Sequential substitutions in a helical minibinder against hypoxanthine-guanine phosphoribosyltransferase

The target was hypoxanthine-guanine phosphoribosyltransferase from Gammaproteobacteria, an enzyme that salvages purine bases for nucleotide synthesis. The structures and binding outcomes described here were all computed, and none was measured.

Target sequence: MSNFESLAVEAQNILDSADLLYNHQQIDAALDEVADQLTAALGEQTPVLMCVMNGGLMTFSTLVSKLHFPLQMDYIHATRYRDSTEGKEVKWLAEPRYDLKGRHVVIVDDILDEGVTLEAIIQYCKEAGAESVSTVMLVHKQHDRCITGVKADYVGLNVPDRYVFGFGMDYKGFLRNIPAIYAVSD

Starting binder sequence: VSRAEREAQLAKIIRQVYALMGQVEMVDEAEGDGELFEELLARLDRMFDELVESLDEYRRANQ

The two are predicted to dock like this:
Amino acid sequence: MSNFESLAVEAQNILDSADLLYNHQQIDAALDEVADQLTAALGEQTPVLMCVMNGGLMTFSTLVSKLHFPLQMDYIHATRYRDSTEGKEVKWLAEPRYDLKGRHVVIVDDILDEGVTLEAIIQYCKEAGAESVSTVMLVHKQHDRCITGVKADYVGLNVPDRYVFGFGMDYKGFLRNIPAIYAVSD
Amino acid sequence: VSRAEREAQLAKIIRQVYALMGQVEMVDEAEGDGELFEELLARLDRMFDELVESLDEYRRANQ
């Protein structure tokens, strides 16, 4: 059995024993509420909605489908350097395609946990000249480990301090596609 | 084109984006062929444009 096939079996076992936190209907209703809030705040500003890859893709796609005002769509892919002894540097695998100068930018991602990557993306957009930067997170994890006090401006759902997956959040590269949010069994 | 068909199309595009992003990450981690990396990024851009077009059609159909 290859390493990939072994991890796939592990992922299935994790799904089989996981605790359901939110089903698809609950996620959809939460994103309806976020869409209403974004429309009220930014519906006349022609914002750029920025999909944070990979985790943000399902949330981004669902959220945009609920927005009926003019907007532009872009993506960004930032990851943390592996095995760096010098700390928490961020590597940009894909940068935004639109010029952000003077734009109202809305960052969309799956989870606010420690906030390191989110902070780097916010700073990137500000340094690129964005007029405003707002953040949407599908979930906010309840713990005290968030660095620097980075906060999401819009949060869909809260989750406990557990390992969560589904709706863009992965388990070792698997299960992002599950249309629900689960926690790995304790 | 029905709502169900649009949703199936969106799901398919999303799966293709995930697969392509996995290839981008794998080539980057291997510090591999820079020409291949740029080619994969160009494909990602085109696939994202397909996602955008599909989402715009969905938004117009549901106004």

The starting design placed two helices against the target. On helix 1, I14, V17 and Y18 lay around the target's L57, with Y18 also reaching N54, M58 and R176. M21 touched M53, N54 and H77, E25 hydrogen-bonded to N54 and H77, and D28 formed a salt bridge with K91. On helix 2, F48 sat among M53, F60, M73, D74 and Y75, while V52 and L55 continued the nonpolar contact along M73 and V64. D45 and D49 paired with R97. Near the end of the helix, R59 hydrogen-bonded to the backbone of L67 and F69. Each mutant below was built from the best design so far and compared with it.

The first mutant combined M21I, D28H and V52Y. In the starting design, M21 touched M53, N54 and H77, D28 held its salt bridge with K91 and lay against L93, and V52 rested on M73. The mutant fell far behind in the prediction, and the starting design was kept. No reliable placement on the target was modelled, so there were no new contacts to interpret and the loss could not be assigned to any one substitution.

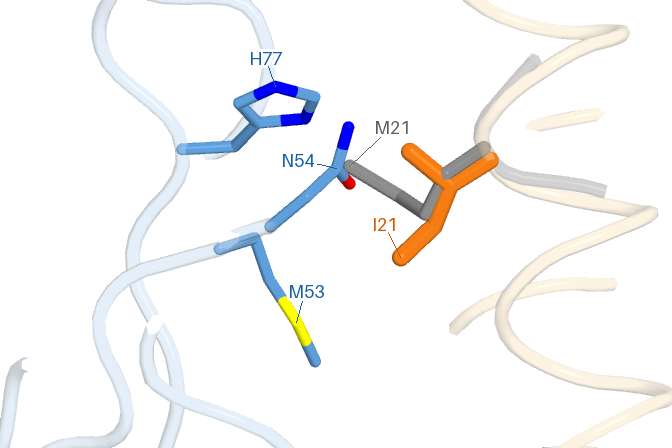
Close-up of M21I near the target's M53, N54 and H77, with the old side chain in gray, the new one in orange and the target's residues in blue. The close-ups each come from a single predicted structure, whose polar contacts are dashed; the text counts only contacts that most of the models share.

The next mutant carried I14V, D28F and F48M. I14 touched L57, D28 paired with K91, and F48 filled the space between M53, F60, M73, D74 and Y75. The combination was computed to be strongly unfavorable and was not carried forward. V14 still met L57, and F28 lay against T79, K91 and L93, but M48 lost F60, M73 and D74 while gaining L57. Methionine's lack of an aromatic ring may have suited this site poorly, though the three substitutions were not separated.

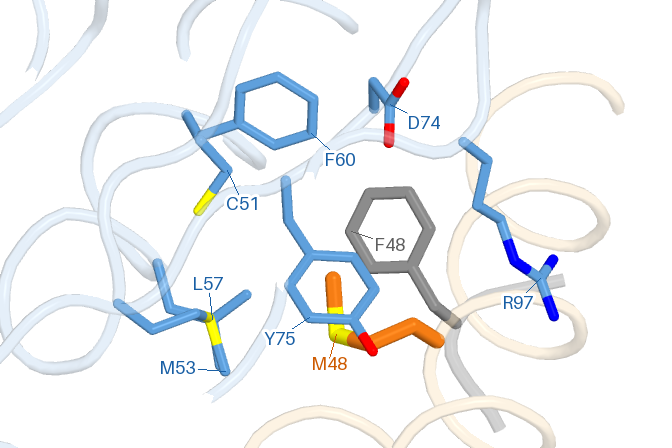
Close-up of F48M with the target's C51, M53, L57, F60, D74, Y75 and R97.

V17I was then tested alone. V17 faced M53 and L57 from helix 1. The substitution came out ahead in the prediction, and the mutant became the best design so far. I17 touched the same two residues; its one additional carbon probably filled the nonpolar space beside them a little better.

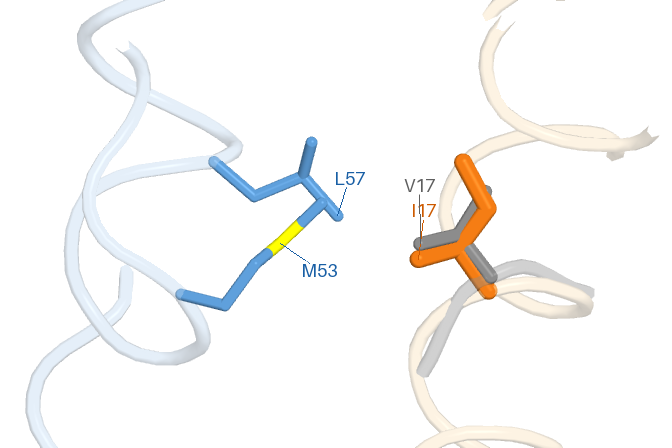
Close-up of V17I with the target's M53 and L57.

Y18L, E25P and V52I were introduced together. Y18 reached N54, L57, M58 and R176, E25 hydrogen-bonded to N54 and H77, and V52 lay on M73. This mutant was predicted to bind more weakly, so the V17I design was retained. L18 kept L57 and R176 and met N177, and I52 stayed on M73, but P25 had no steady contact with the target. Proline's side chain cannot hydrogen-bond as glutamate's does, which may have contributed, although the other two changes were not excluded.

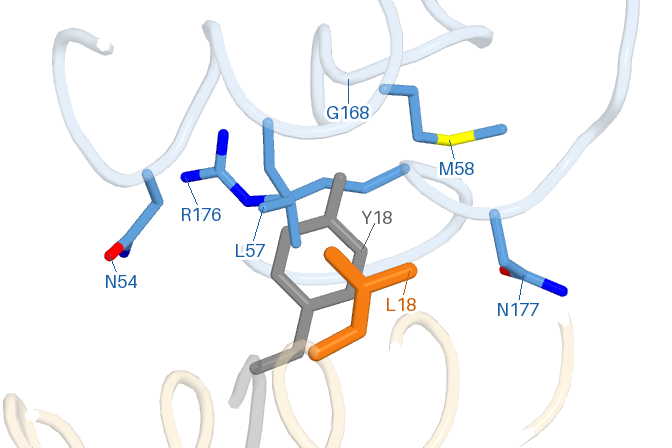
Close-up of Y18L with the target's N54, L57, M58, G168, R176 and N177.

E31Q altered a helix 1 residue that had no steady contact with the target. The prediction scarcely moved, and the best design so far was left unchanged. Q31 made no steady contact either. Removing a negative charge here probably mattered little because the side chain did not take part in the interface.

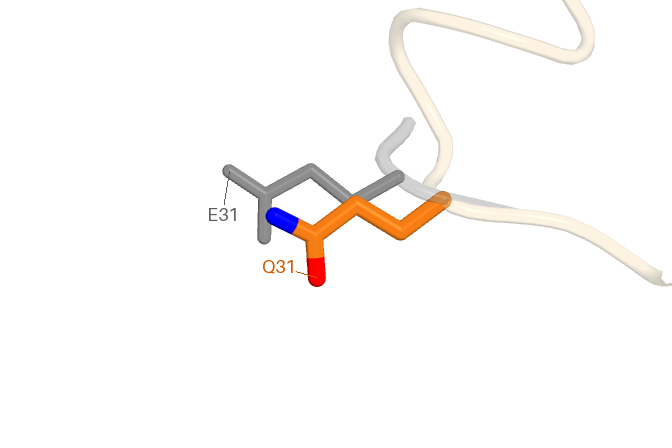
Close-up of E31Q, where no target residue is close enough to be drawn.

The following mutant joined M21A, D28F and L41R. M21 touched M53, N54 and H77; D28 paired with K91 and lay against L93; L41, on helix 2, made only slight contact with Y75, L93 and A94. The modelled interface improved, and all three substitutions were carried forward. A21 retained only light contact with N54 and H77, whereas F28 lay against Y81, K91 and L93. R41 hydrogen-bonded to the backbone of L93, and the binder's F37 also gained L93. The larger nonpolar surface of F28 may have helped offset the lost salt bridge, but the gain belonged to the combination.

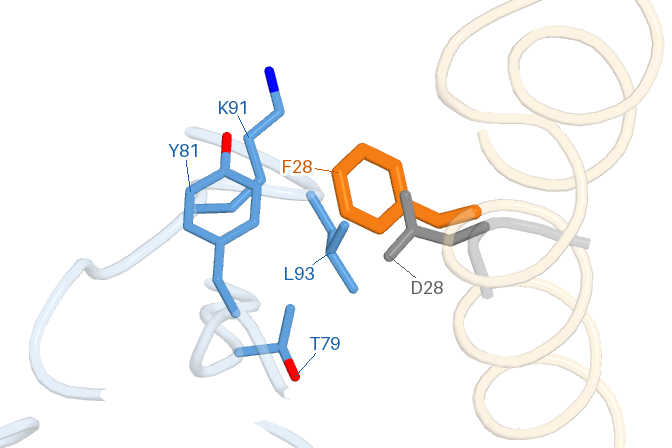
Close-up of D28F with the target's T79, Y81, K91 and L93.

I14V, Y18L and A19S were added to that design. I14 rested on L57, Y18 contacted N54, L57, M58 and R176, and A19 had no steady target contact. Together they were predicted to bind more tightly, and the triple substitution was kept. V14 remained on L57. L18 touched L57, M58 and N177, and its backbone hydrogen-bonded to N54; S19 still made no steady contact. A21 now met M53 and N54, while E25 lost its hydrogen bond to N54. The smaller side chains may have let helix 1 settle more closely, but no single change could be credited.

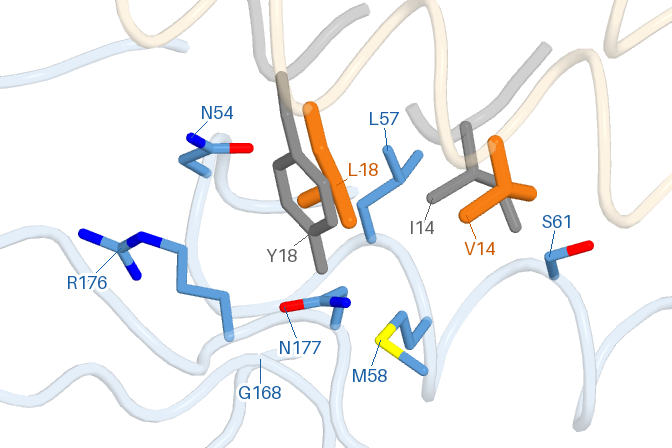
Close-up of Y18L and I14V with the target's N54, L57, M58, S61, G168, R176 and N177.

L55R was a single substitution on helix 2, where L55 sat among S61, V64, S65 and M73. It was computed to be highly unfavorable, and L55 was restored. R55 hydrogen-bonded to the backbone of V64 and L67 and still touched V64 and M73, but it lost S61 and S65. A charged side chain was probably a poor replacement for leucine beside these nonpolar residues, even with the new hydrogen bonds.

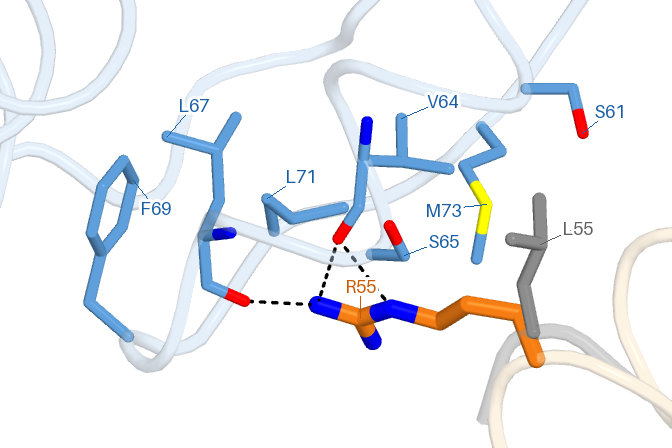
Close-up of L55R with the target's S61, V64, S65, L67, F69, L71 and M73.

F28E changed the helix 1 residue that lay against T79, K91 and L93. It was predicted to bind about as well as the best design so far, which kept F28. E28 touched K91 and L93 and formed a salt bridge with K91. That charge pairing plausibly compensated for the lost aromatic surface.

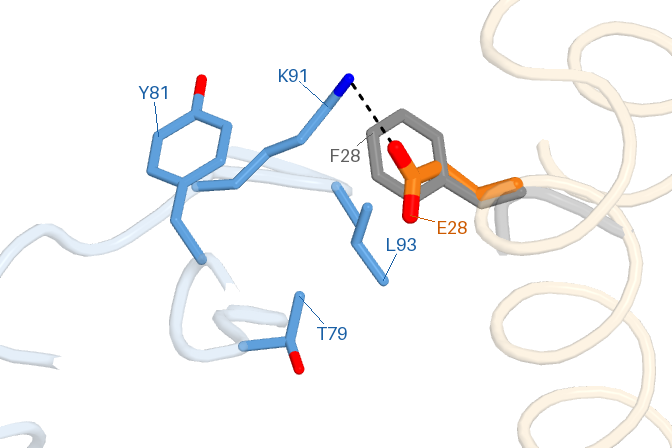
Close-up of F28E with the target's T79, Y81, K91 and L93.

V14N, V24S and F48W were combined next. V14 touched L57, V24 lay against H77, and F48 was surrounded by C51, M53, F60, M73, D74 and Y75. The mutant came out behind in the prediction and was set aside. N14 lost steady contact with the target, S24 hydrogen-bonded to N54 and H77, and W48 kept most of its surroundings but not M53. Polar asparagine was probably less suited than valine to the surface of L57, though its share of the loss was not isolated.

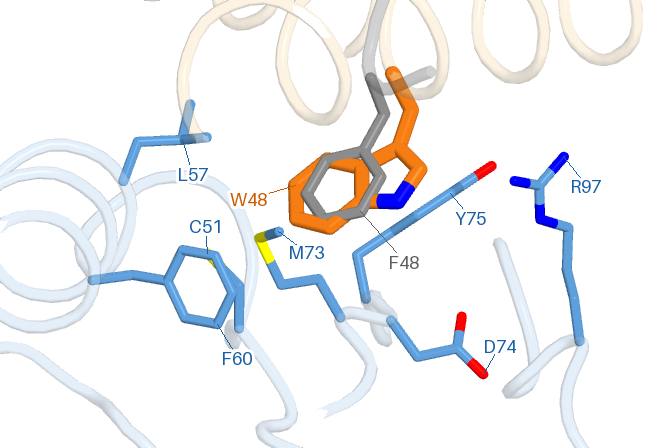
Close-up of F48W with the target's C51, L57, F60, M73, D74, Y75 and R97.

Another mutant contained F48D, R59I and N62T. F48 occupied the same largely nonpolar site, R59 touched V64, S65 and L71 and hydrogen-bonded to the backbone of L67 and F69, and N62 only grazed H68. The modelled interface deteriorated severely, and none of the changes was retained. The mutant had no dependable modelled position, so its contacts could not be read. A negative charge in place of F48 was a plausible contributor, but the effects of R59I and N62T were not separated from it.

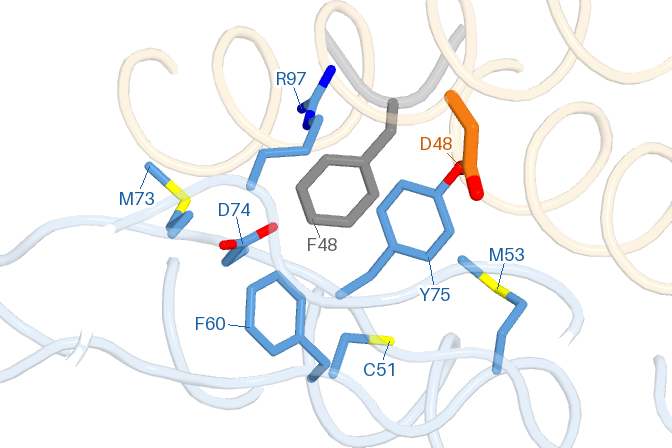
Close-up of F48D, with the variant laid onto the earlier design's pose, near the target's C51, M53, F60, M73, D74, Y75 and R97.

V14Y, V24E and D49E were made together. V14 touched L57, V24 touched H77, and D49 formed a salt bridge with R97. This mutant was predicted to bind much more weakly, and the three original residues stayed. Y14 met L57 and M58, E24 hydrogen-bonded to H77 and reached L93, and E49 preserved the salt bridge. L18, however, lost its backbone hydrogen bond to N54 and its contacts with M58 and N177. The bulk of Y14 may have disturbed this neighboring region, but the contacts did not settle the cause.

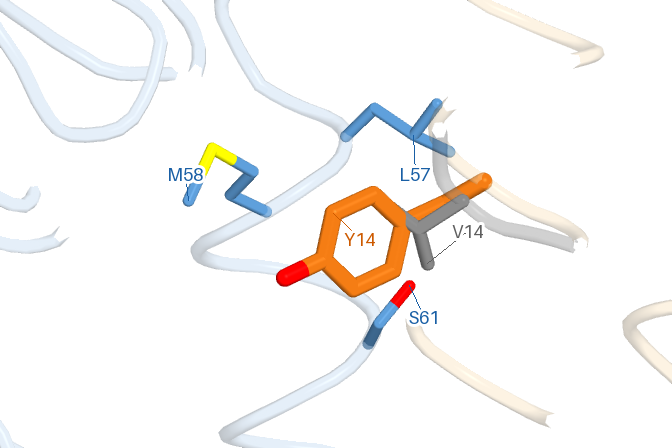
Close-up of V14Y with the target's L57, M58 and S61.

Q63E altered the binder's last residue, which made only marginal contact with H68. No meaningful change was computed, and Q63 was kept. E63 had no steady contact with the target, in keeping with a minor role for this position.

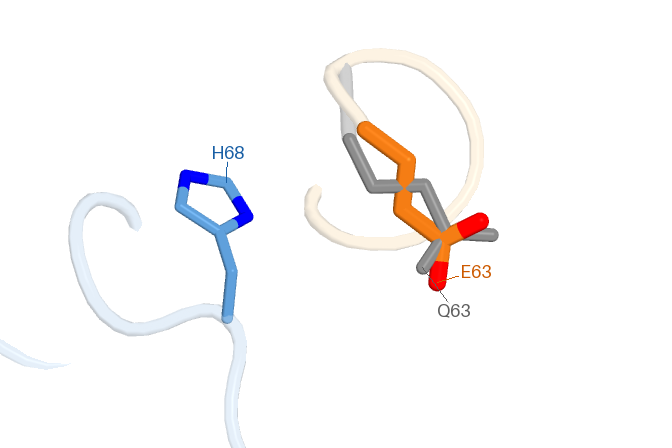
Close-up of Q63E with the target's H68.

R59H replaced the arginine that lay against V64, S65 and L71 and hydrogen-bonded to the backbone of L67 and F69. The substitution was computed to be unfavorable, so R59 remained. H59 hydrogen-bonded to the backbone of V64 and L67 and touched S65, but lost L71 and F69. The shorter histidine probably could not span the same surface.

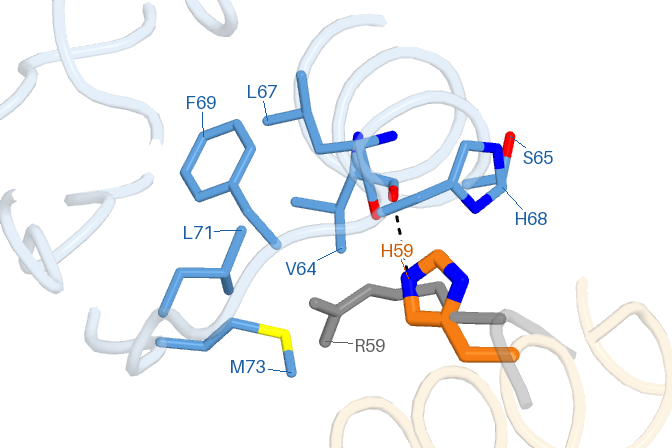
Close-up of R59H with the target's V64, S65, L67, H68, F69, L71 and M73.

I17F, F48M and L51F formed the next combination. I17 touched M53 and L57, F48 sat among C51, M53, F60, M73, D74 and Y75, and L51 lightly approached L57 and S61. It came out far behind in the prediction and was discarded. F17 kept both of its contacts, and F51 lay against L57, F60 and S61. M48 lost C51, M53 and F60 but reached R97. Losing the aromatic ring at position 48 may have weakened the fit, although the two added phenylalanines could also have contributed.

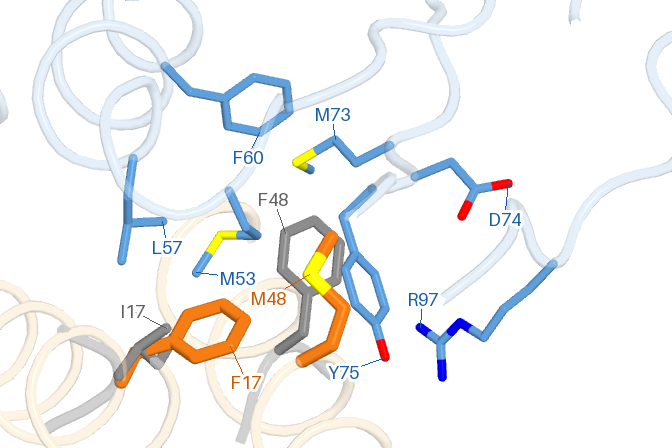
Close-up of F48M and I17F with the target's M53, L57, F60, M73, D74, Y75 and R97.

L44A shortened a helix 2 side chain that rested on Y75. The predicted binding was essentially unchanged, and L44 was retained. A44 made only faint contact with Y75. The loss was probably tolerable because D45 and F48 also engaged that tyrosine.

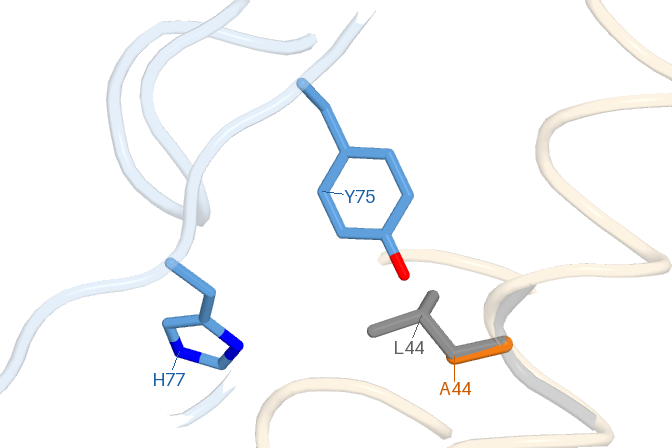
Close-up of L44A with the target's Y75 and H77.

D45P affected the adjacent residue, whose side chain hydrogen-bonded to Y75. The mutant was predicted to bind more weakly, and D45 was kept. P45 lay only at the margin of Y75 and R97. Proline's side chain could not replace the aspartate's hydrogen bond, a likely reason for the decline.

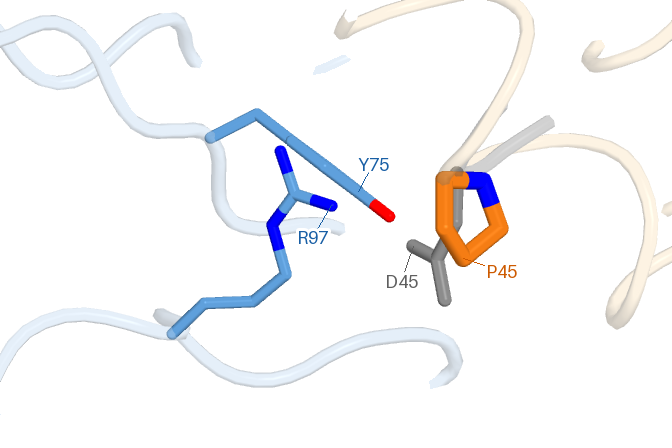
Close-up of D45P with the target's Y75 and R97.

V24Y, L44V and Q63D were also tested together. V24 touched H77, L44 touched Y75, and Q63 skimmed H68. The modelled interface deteriorated sharply, and the best design so far was again left unaltered. Y24 gained M53 and N54 and hydrogen-bonded to H77, V44 stayed on Y75, and D63 rested on H68. Elsewhere, V14 lost L57, I17 lost M53, and L18 lost its backbone hydrogen bond to N54. The larger Y24 may have displaced these neighbors, but that effect was not isolated.

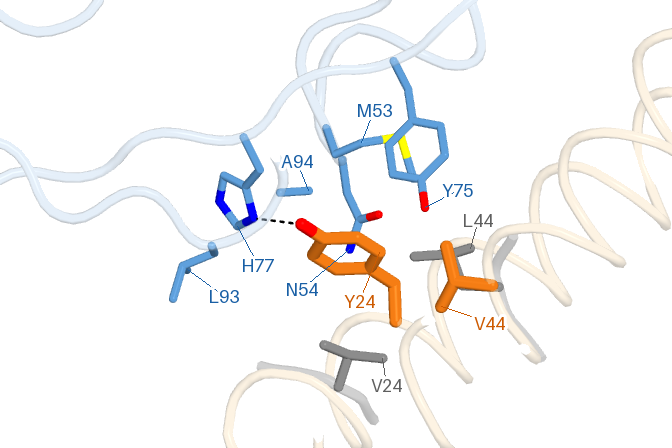
Close-up of V24Y and L44V with the target's M53, N54, Y75, H77, L93 and A94.

The overall best was therefore the design formed by I14V, V17I, Y18L, A19S, M21A, D28F and L41R. It came out far ahead of the starting design in the prediction, and its modelled interface was confident.

Final binder sequence: VSRAEREAQLAKIVRQILSLAGQVEMVFEAEGDGELFEELRARLDRMFDELVESLDEYRRANQ

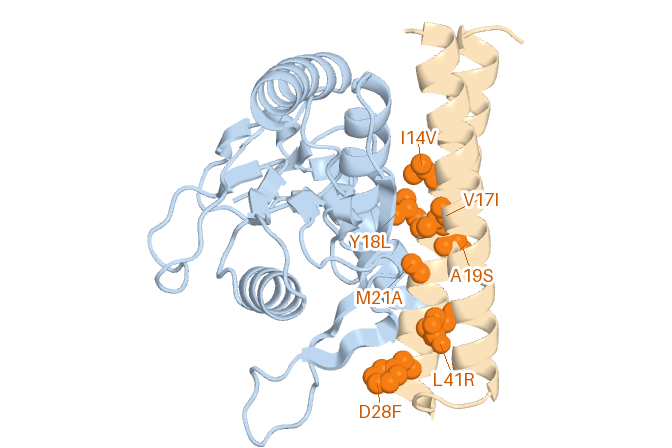
The whole final complex, with the target in pale blue, the binder in pale orange and the side chains that differ from the start shown as orange spheres.

Taken together, the predictions favor a binder whose first helix presents compact nonpolar side chains to the target's M53, L57 and M58. Isoleucine at binder position 17 had the clearest support, since it was tested alone. Valine at 14, leucine at 18 and alanine at 21 were supported only as parts of successful combinations. Position 28 appears to accept either phenylalanine against T79, K91 and L93 or glutamate paired with K91.

On helix 2, the predictions favor leucine at 55, beside V64 and M73, and advise against arginine there. They also favor arginine over histidine at 59, where it reaches the backbone of L67 and F69, and aspartate over proline at 45, where it hydrogen-bonds to Y75. Phenylalanine at 48 is a prudent choice for the site formed by C51, M53, F60, M73 and Y75: every mutant that replaced it fell behind, though always alongside other changes. The salt bridge from D49 to R97 is worth keeping, but its separate value was not tested. Positions 31, 44 and 63 tolerated the single changes tried and offer more freedom. The main things to avoid are a charge in place of L55 and the loss of the polar contacts made by D45 and R59; bulky or polar replacements at 14 and 24 also call for caution, because they appeared only in combinations that were predicted to bind more weakly.